Nanobody variants against a bacterial oxidoreductase domain

A proline at the start of a short helix, with a leucine one turn along, was the landmark of this site. The target was a bacterial pyruvate/ketoisovalerate oxidoreductase catalytic domain-containing protein, and the binder was a nanobody of 117 residues. Every structure and binding effect described here was predicted by computation, not measured.

Target sequence: MAEIVWLGRGGQGAFTAAKLLGAAFTIRDNEKYALAFPSFGPERRGAPVRAFTKLDTKPVVDRSQTEKADYIVILDDTLFGPQLLGLLKDDGKIIVNSKNNIEDVLTFEAEKIAAEFGLPTVNTVMFGLLVGLSGIVAADEAVEAIKGYMPAKIQERNISALLKAVQEVAE

Starting nanobody: EVQLVESGGGLVQPGRSLTLSCAASGSITSMNLMGWYRQAPGKQRELVAAIYGGSTDYADSVKGRFTISRDNAKNSIYLQMNSLRPEDTALYYCARYDQRRGRKIYWGQGTQVTVSS

The two are predicted to dock like this:
Amino acid sequence: MAEIVWLGRGGQGAFTAAKLLGAAFTIRDNEKYALAFPSFGPERRGAPVRAFTKLDTKPVVDRSQTEKADYIVILDDTLFGPQLLGLLKDDGKIIVNSKNNIEDVLTFEAEKIAAEFGLPTVNTVMFGLLVGLSGIVAADEAVEAIKGYMPAKIQERNISALLKAVQEVAE
Amino acid sequence: EVQLVESGGGLVQPGRSLTLSCAASGSITSMNLMGWYRQAPGKQRELVAAIYGGSTDYADSVKGRFTISRDNAKNSIYLQMNSLRPEDTALYYCARYDQRRGRKIYWGQGTQVTVSS
Repeated sequence: MAEIVWLGRGGQGAFTAAKLLGAAFTIRDNEKYALAFPSFGPERRGAPVRAFTKLDTKPVVDRSQTEKADYIVILDDTLFGPQLLGLLKDDGKIIVNSKNNIEDVLTFEAEKIAAEFGLPTVNTVMFGLLVGLSGIVAADEAVEAIKGYMPAKIQERNISALLKAVQEVAE
Repeated sequence: EVQLVESGGGLVQPGRSLTLSCAASGSITSMNLMGWYRQAPGKQRELVAAIYGGSTDYADSVKGRFTISRDNAKNSIYLQMNSLRPEDTALYYCARYDQRRGRKIYWGQGTQVTVSS
């Protein structure tokens, strides 16, 4: 089982990214299973939110919050803090949207890519960065997930941003 | 290579205090994510305390009793352990997160803390 935690603020679409990963993981393989869910609590703009994606080759039925993650994806760098160490598997990785250097951590300026393609949030970009860094799903599986999930009018720019993000980490 | 060396462990009576130190071979700054873990016999290693910048985080079992701190000039972090209990008996490890060297969390070799009458 692989477990991914998405950390963002209200309005950034962390749960949407969690769902896209789950959809991409299962889209071409009926022996792959995914569960995506948000943390419970009052939702308001700007408040910290968590979302989870759990992936396995057997049915995933455990809806408890992830205690130890393979990846922590941070959509807002103000959420980077010491609490992440206890949430991380020994070989787990942290991916952060940030303009700033965080020592010994992978950071990316996801807003630049989002702005290039006219996206209002960074969630699709952060999804693409995870895809490129992890290889959990192929880039074309991620594209298919966008096509299945998003309205047609916004698909092209989201796909372009996803593929740009995948390319960014391949460097 | 990053090396972490823990010291300050020992045998102490319940209710007493102990300070653990961790010296890093390379420079550390407030931007490094570091912490203390412990492992009691027959149990899994657990996070005790973590520090990043001016922020700290603690396991519920040690809140109010343990304090993590950092001294960048000495390339060290510390764990002040007050009101020690027998269940705090464990091998204590200093830890550092470093993703860029193909490793995620490094540990030192540990320092033993034994709380016993």

Numbering runs sequentially along each chain and follows no antibody scheme. The landmark residues were target Pro82 and Leu85, and the nanobody's Leu33 and Ala50 lay against both. Its Tyr52, Ser55 and Asp57 surrounded the proline, while its Tyr37, Leu47 and Ile105 met the leucine. From CDR3, Tyr97 reached target Leu88, Ile94 and Val105, and Arg96 formed a salt bridge with target Asp104. Each mutant was made from and compared with the reference, the best design so far, initially this starting nanobody.

Leu33Pro + Thr56Ser was far inferior by the score. No reliable complex was predicted. Binder Leu33 had covered target Pro82 and Leu85, whereas Thr56 had only grazed the proline. Losing the leucine's hydrophobic surface while constraining the CDR1 backbone seemed the likelier cause, although the mutations were not separated.

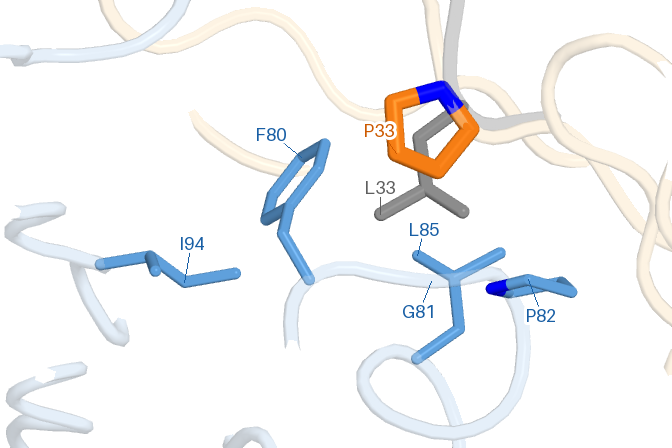
Leu33Pro near target Pro82 and Leu85, with the old side chain gray, the new one orange and target residues blue. These views use one predicted model apiece and draw its polar contacts as dashes; a bond that most other predictions lack is treated as absent in the text.

Asn32Gly + Arg103Gln was superior by the score and became the reference. Binder Gly32 gave up the asparagine's hydrogen bond to target Asp104, but nearby Thr29 gained one to target Glu103, and binder Ser30 settled against that glutamate. Glycine may have let CDR1 shift toward the target. Binder position 103 made no lasting contact before or after, though an indirect contribution remained possible.

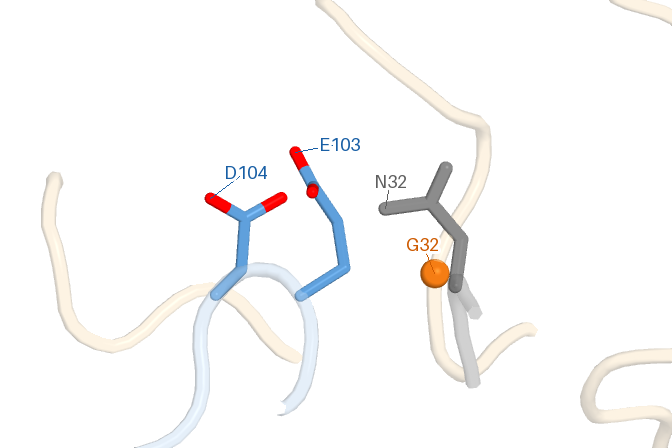
Asn32Gly beside target Glu103 and Asp104.

Asp57Pro + Lys104Glu scored as greatly inferior. Binder Glu104 made a salt bridge with target Lys93, and binder Pro57 still met target Pro82 and Gln83. However, the nanobody's Ala50 and Ile105 both lost contact with target Leu85. An exposed charge pair may have been poor compensation for looser hydrophobic packing.

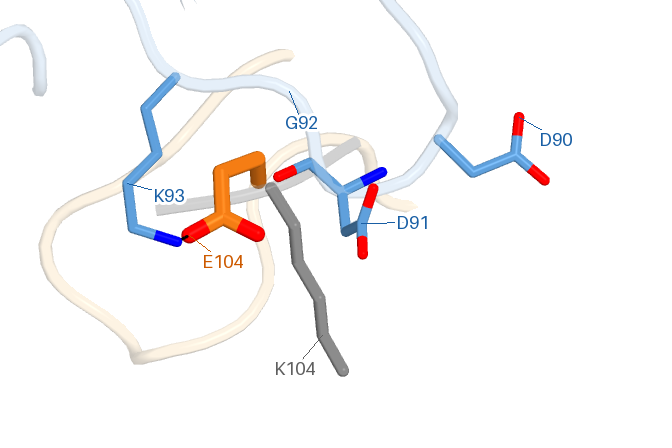
Lys104Glu alongside target Asp90, Asp91, Gly92 and Lys93.

With Tyr97His + Gln99Val, the score was far inferior. Binder Tyr97 had lain against target Leu88, Lys93, Ile94 and Val105 and hydrogen-bonded to the Ile94 backbone; the smaller, more polar histidine met only target Leu85. Binder Val99 kept the backbone bond to target Asp104 but lost the glutamine's bond to Leu106. New hydrogen bonds formed elsewhere in CDR3, yet binder Tyr37 let go of target Leu85, suggesting a wider disturbance.

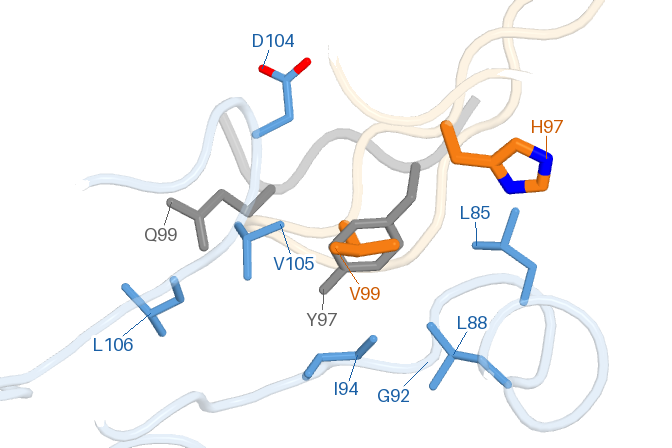
Tyr97His and Gln99Val among target Leu85, Leu88, Ile94, Val105 and Leu106.

Asp57Thr + Arg96Tyr proved inferior to the reference. The threonine preserved the contacts with target Pro82 and Gln83, while the tyrosine replaced the salt bridge to target Asp104 with a hydrogen bond. Binder Thr29 also lost its bond to target Glu103. Removing a positive charge beside this acidic pair was a plausible cause, but was not tested alone.

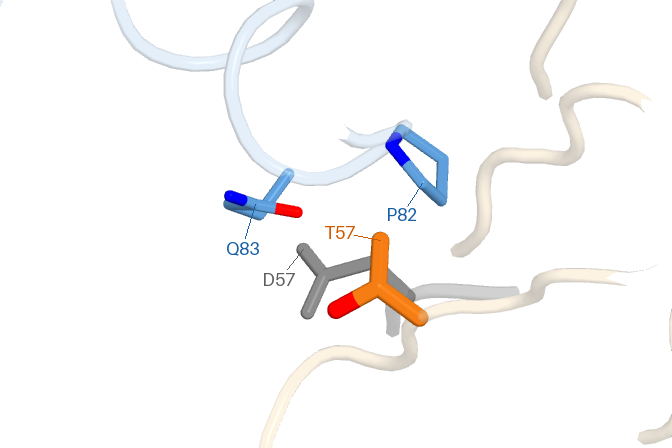
Asp57Thr next to target Pro82 and Gln83.

Tyr52Trp left the score essentially unchanged and was not kept. Tryptophan covered the same target residues, Phe80, Pro82 and Ile102, while binder Lys104 lost contact with target Asp91. The larger ring apparently offered this patch nothing beyond what tyrosine supplied.

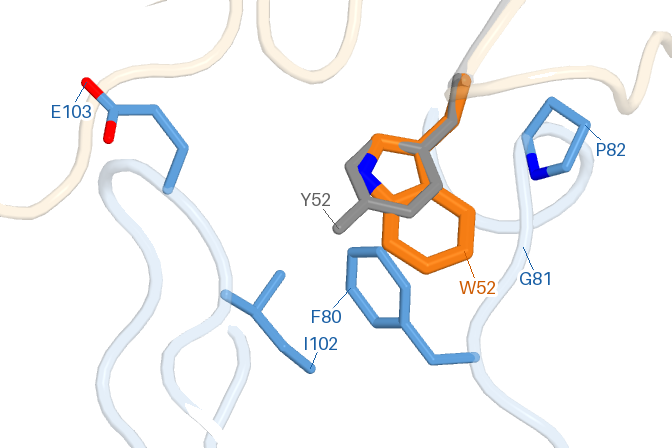
Tyr52Trp with target Phe80, Pro82 and Ile102.

By the score, Ala50Tyr + Tyr52Thr was far inferior. The nanobody could not be placed with confidence. Its small Ala50 had fitted against target Pro82 and Leu85, where a tyrosine probably lacked room, and the threonine removed the ring that had covered target Phe80 and Ile102. Either change could have contributed.

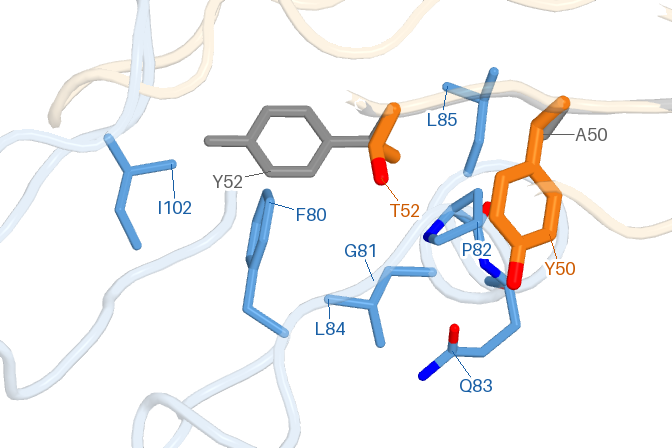
Ala50Tyr and Tyr52Thr, laid onto the reference pose, near target Phe80, Pro82, Leu85 and Ile102.

Asp98Pro came out greatly inferior. Binder Asp98 had sat against the like-charged target Asp104, so removing its charge might have looked attractive, but no dependable binding geometry emerged. Proline probably distorted the backbone between binder Tyr97 and Gln99, both of which hydrogen-bonded to the target. The result did not show that the acid itself was needed.

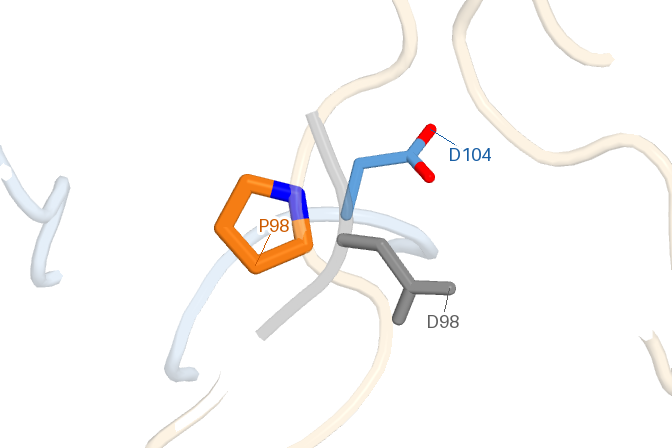
Asp98Pro opposite target Asp104.

Lys104Gly was superior by the score and was carried forward in the new reference. The binder's lysine had rested on target Asp91, whereas glycine only brushed target Asp90 and Gly92. Binder Tyr52 also gained contact with target Gly81. Removing a long, positive side chain near target Lys93, or freeing the backbone, may have eased the fit of CDR3 against this loop.

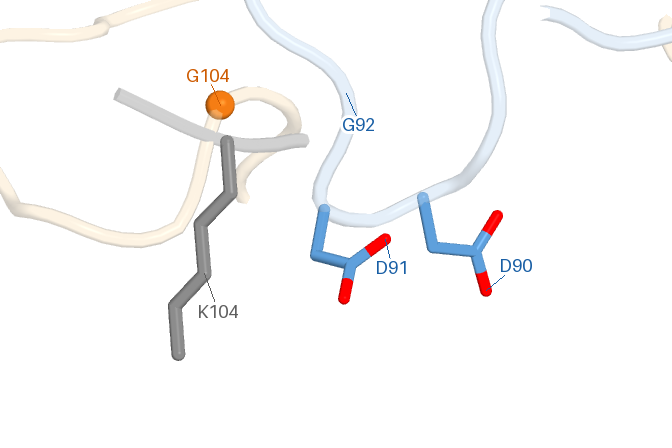
Lys104Gly beside target Asp90, Asp91 and Gly92.

Tyr52Lys + Tyr97Phe gave an inferior score. Binder Lys52 still reached target Phe80 and Pro82 but no longer Gly81 or Ile102. Binder Phe97 retained the hydrophobic contacts but, lacking a hydroxyl, lost the hydrogen bond to the target's Ile94 backbone. Both mutations gave something up, and their shares could not be told apart.

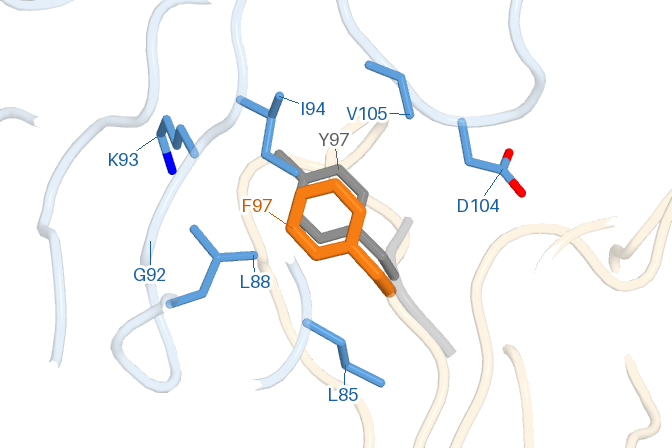
Tyr97Phe among target Leu88, Ile94 and Val105.

Gly35Trp was far inferior to the reference by the score. The binder's glycine had only just reached target Leu85, and with tryptophan no convincing complex was found. The missing side chain had probably left room for that leucine, which an indole ring would have crowded out.

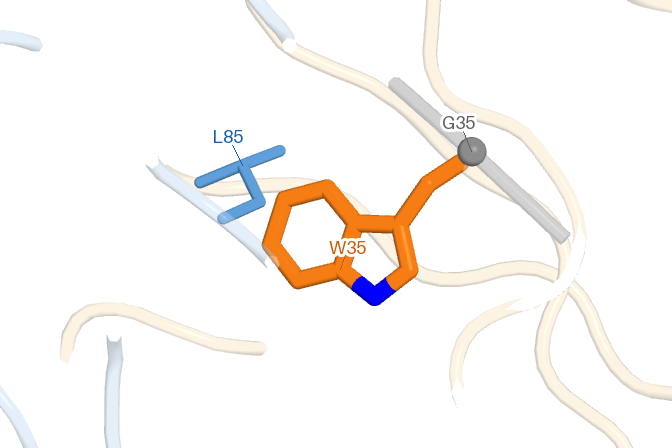
Gly35Trp facing target Leu85.

For Asp57Asn + Gly104Tyr, the score was inferior. The asparagine kept the contacts with target Pro82 and Gln83. The tyrosine lay against target Asp91 and Lys93 and hydrogen-bonded to the latter, and binder Thr29 gained a backbone bond to target Glu103. These added contacts did not explain the decline, although it was consistent with a preference for glycine at binder position 104.

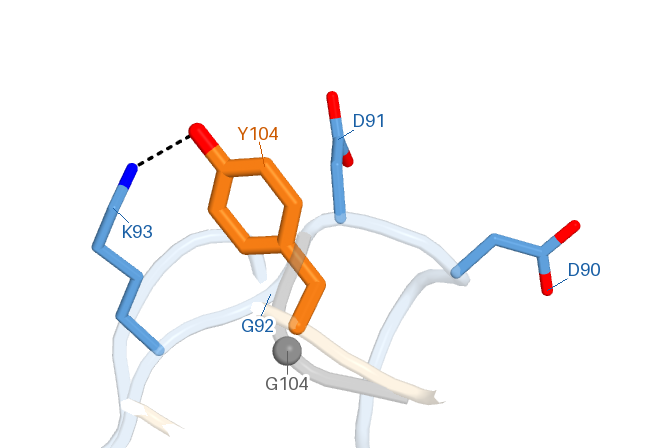
Gly104Tyr near target Asp91 and Lys93.

Ser55Arg scored about level with the reference, which was retained. Arginine maintained contact with target Pro82 and added a hydrogen bond to the target's Phe80 backbone, while binder Thr29 gained a backbone bond to target Glu103. Such bonds may have done little more than replace bonds to water.

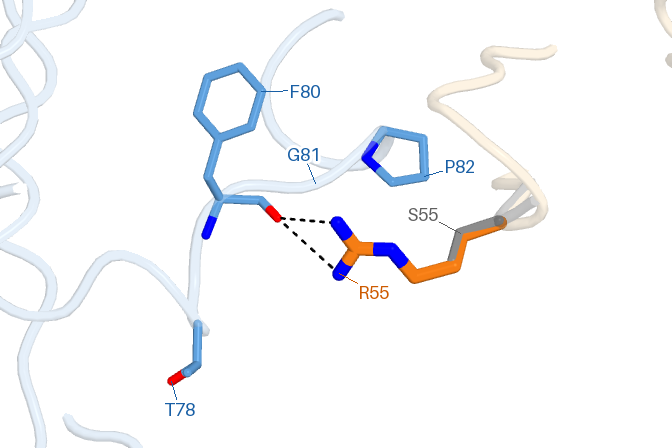
Ser55Arg alongside target Phe80 and Pro82.

Thr29Ser + Arg100Tyr made no appreciable difference to the score and was set aside. Binder Ser29 hydrogen-bonded to target Glu103, which the threonine only skimmed in this reference. Binder Tyr100 leaned on target Asp104 as the arginine had, suggesting that this contact did not require a positive charge.

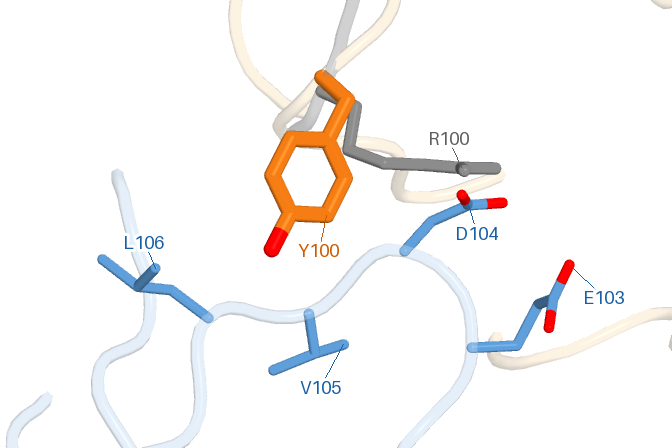
Arg100Tyr with target Glu103, Asp104 and Val105.

Ala50Tyr + Arg96Asn was greatly inferior by the score. The prediction yielded no trustworthy arrangement of the two proteins. This mutant put bulk where binder Ala50 had met target Pro82 and Leu85, and removed the arginine that had paired with target Asp104. Crowding and the lost salt bridge were both credible causes.

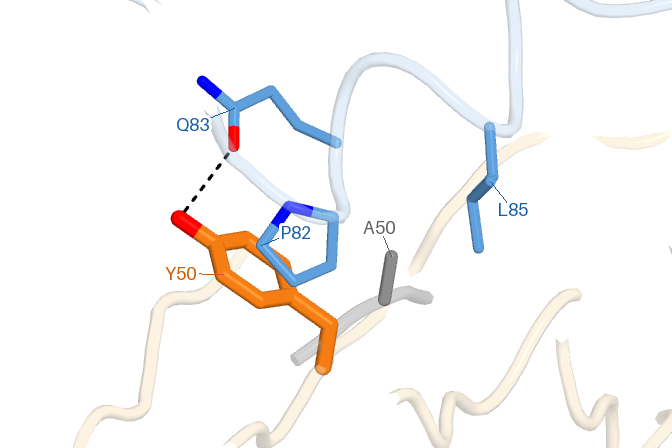
Ala50Tyr near target Pro82, Gln83 and Leu85.

Thr29Gln was on a par with the reference and was not adopted. A glancing contact with target Glu103 became a backbone hydrogen bond. Together with the serine mutant, this suggested a tolerant position at the edge of the interface.

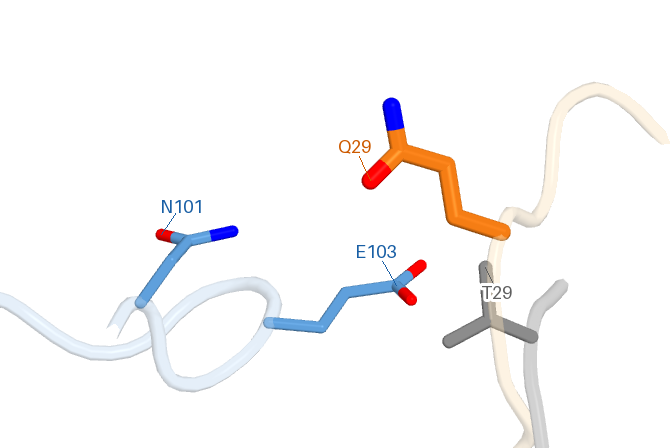
Thr29Gln beside target Asn101 and Glu103.

Ala50Val scored as far inferior. Valine still touched target Pro82 and Leu85, but its neighbors lost contacts: binder Leu47 with target Leu85, binder Tyr52 with target Gly81, and binder Asp57 with target Pro82. Two extra methyl groups were apparently enough to wedge the surfaces apart.

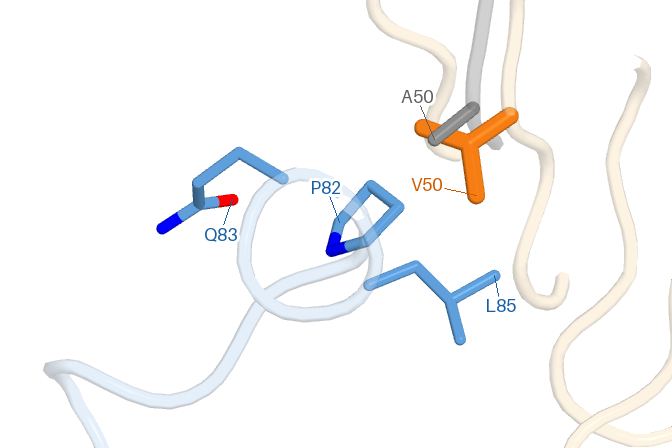
Ala50Val against target Pro82 and Leu85.

The best design overall carried Asn32Gly + Arg103Gln + Lys104Gly. It was far superior to the start by the score, and its interface was predicted with confidence. It retained the packing around the target helix and, unlike the start, had a backbone hydrogen bond between binder Ile105 and target Asp90.

Final nanobody: EVQLVESGGGLVQPGRSLTLSCAASGSITSMGLMGWYRQAPGKQRELVAAIYGGSTDYADSVKGRFTISRDNAKNSIYLQMNSLRPEDTALYYCARYDQRRGQGIYWGQGTQVTVSS

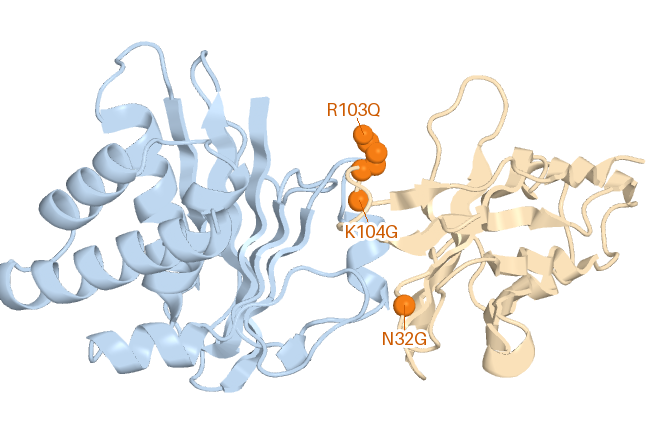
The whole final complex, with the target pale blue, the binder pale orange and side chains that differ from the start as orange spheres.

The predictions favored a close hydrophobic fit around target Pro82 and Leu85. On the binder, that meant leucine at 33, an aromatic ring at 52, and very small residues at 35 and 50, supported by Tyr37, Leu47 and Ile105. In CDR3 they favored keeping Tyr97, whose ring and hydroxyl both engaged the target, and Arg96 opposite target Asp104, although the evidence for these two and for Leu33 came from paired mutations. Glycine was preferred at binder position 104, and probably at 32, while positions 29, 55 and 100 accepted the substitutions tried without gain. The predictions argued against added bulk at binder positions 35 and 50, against proline at 98 and possibly at 33 and 57, and against trading central packing for extra polar contacts at the rim.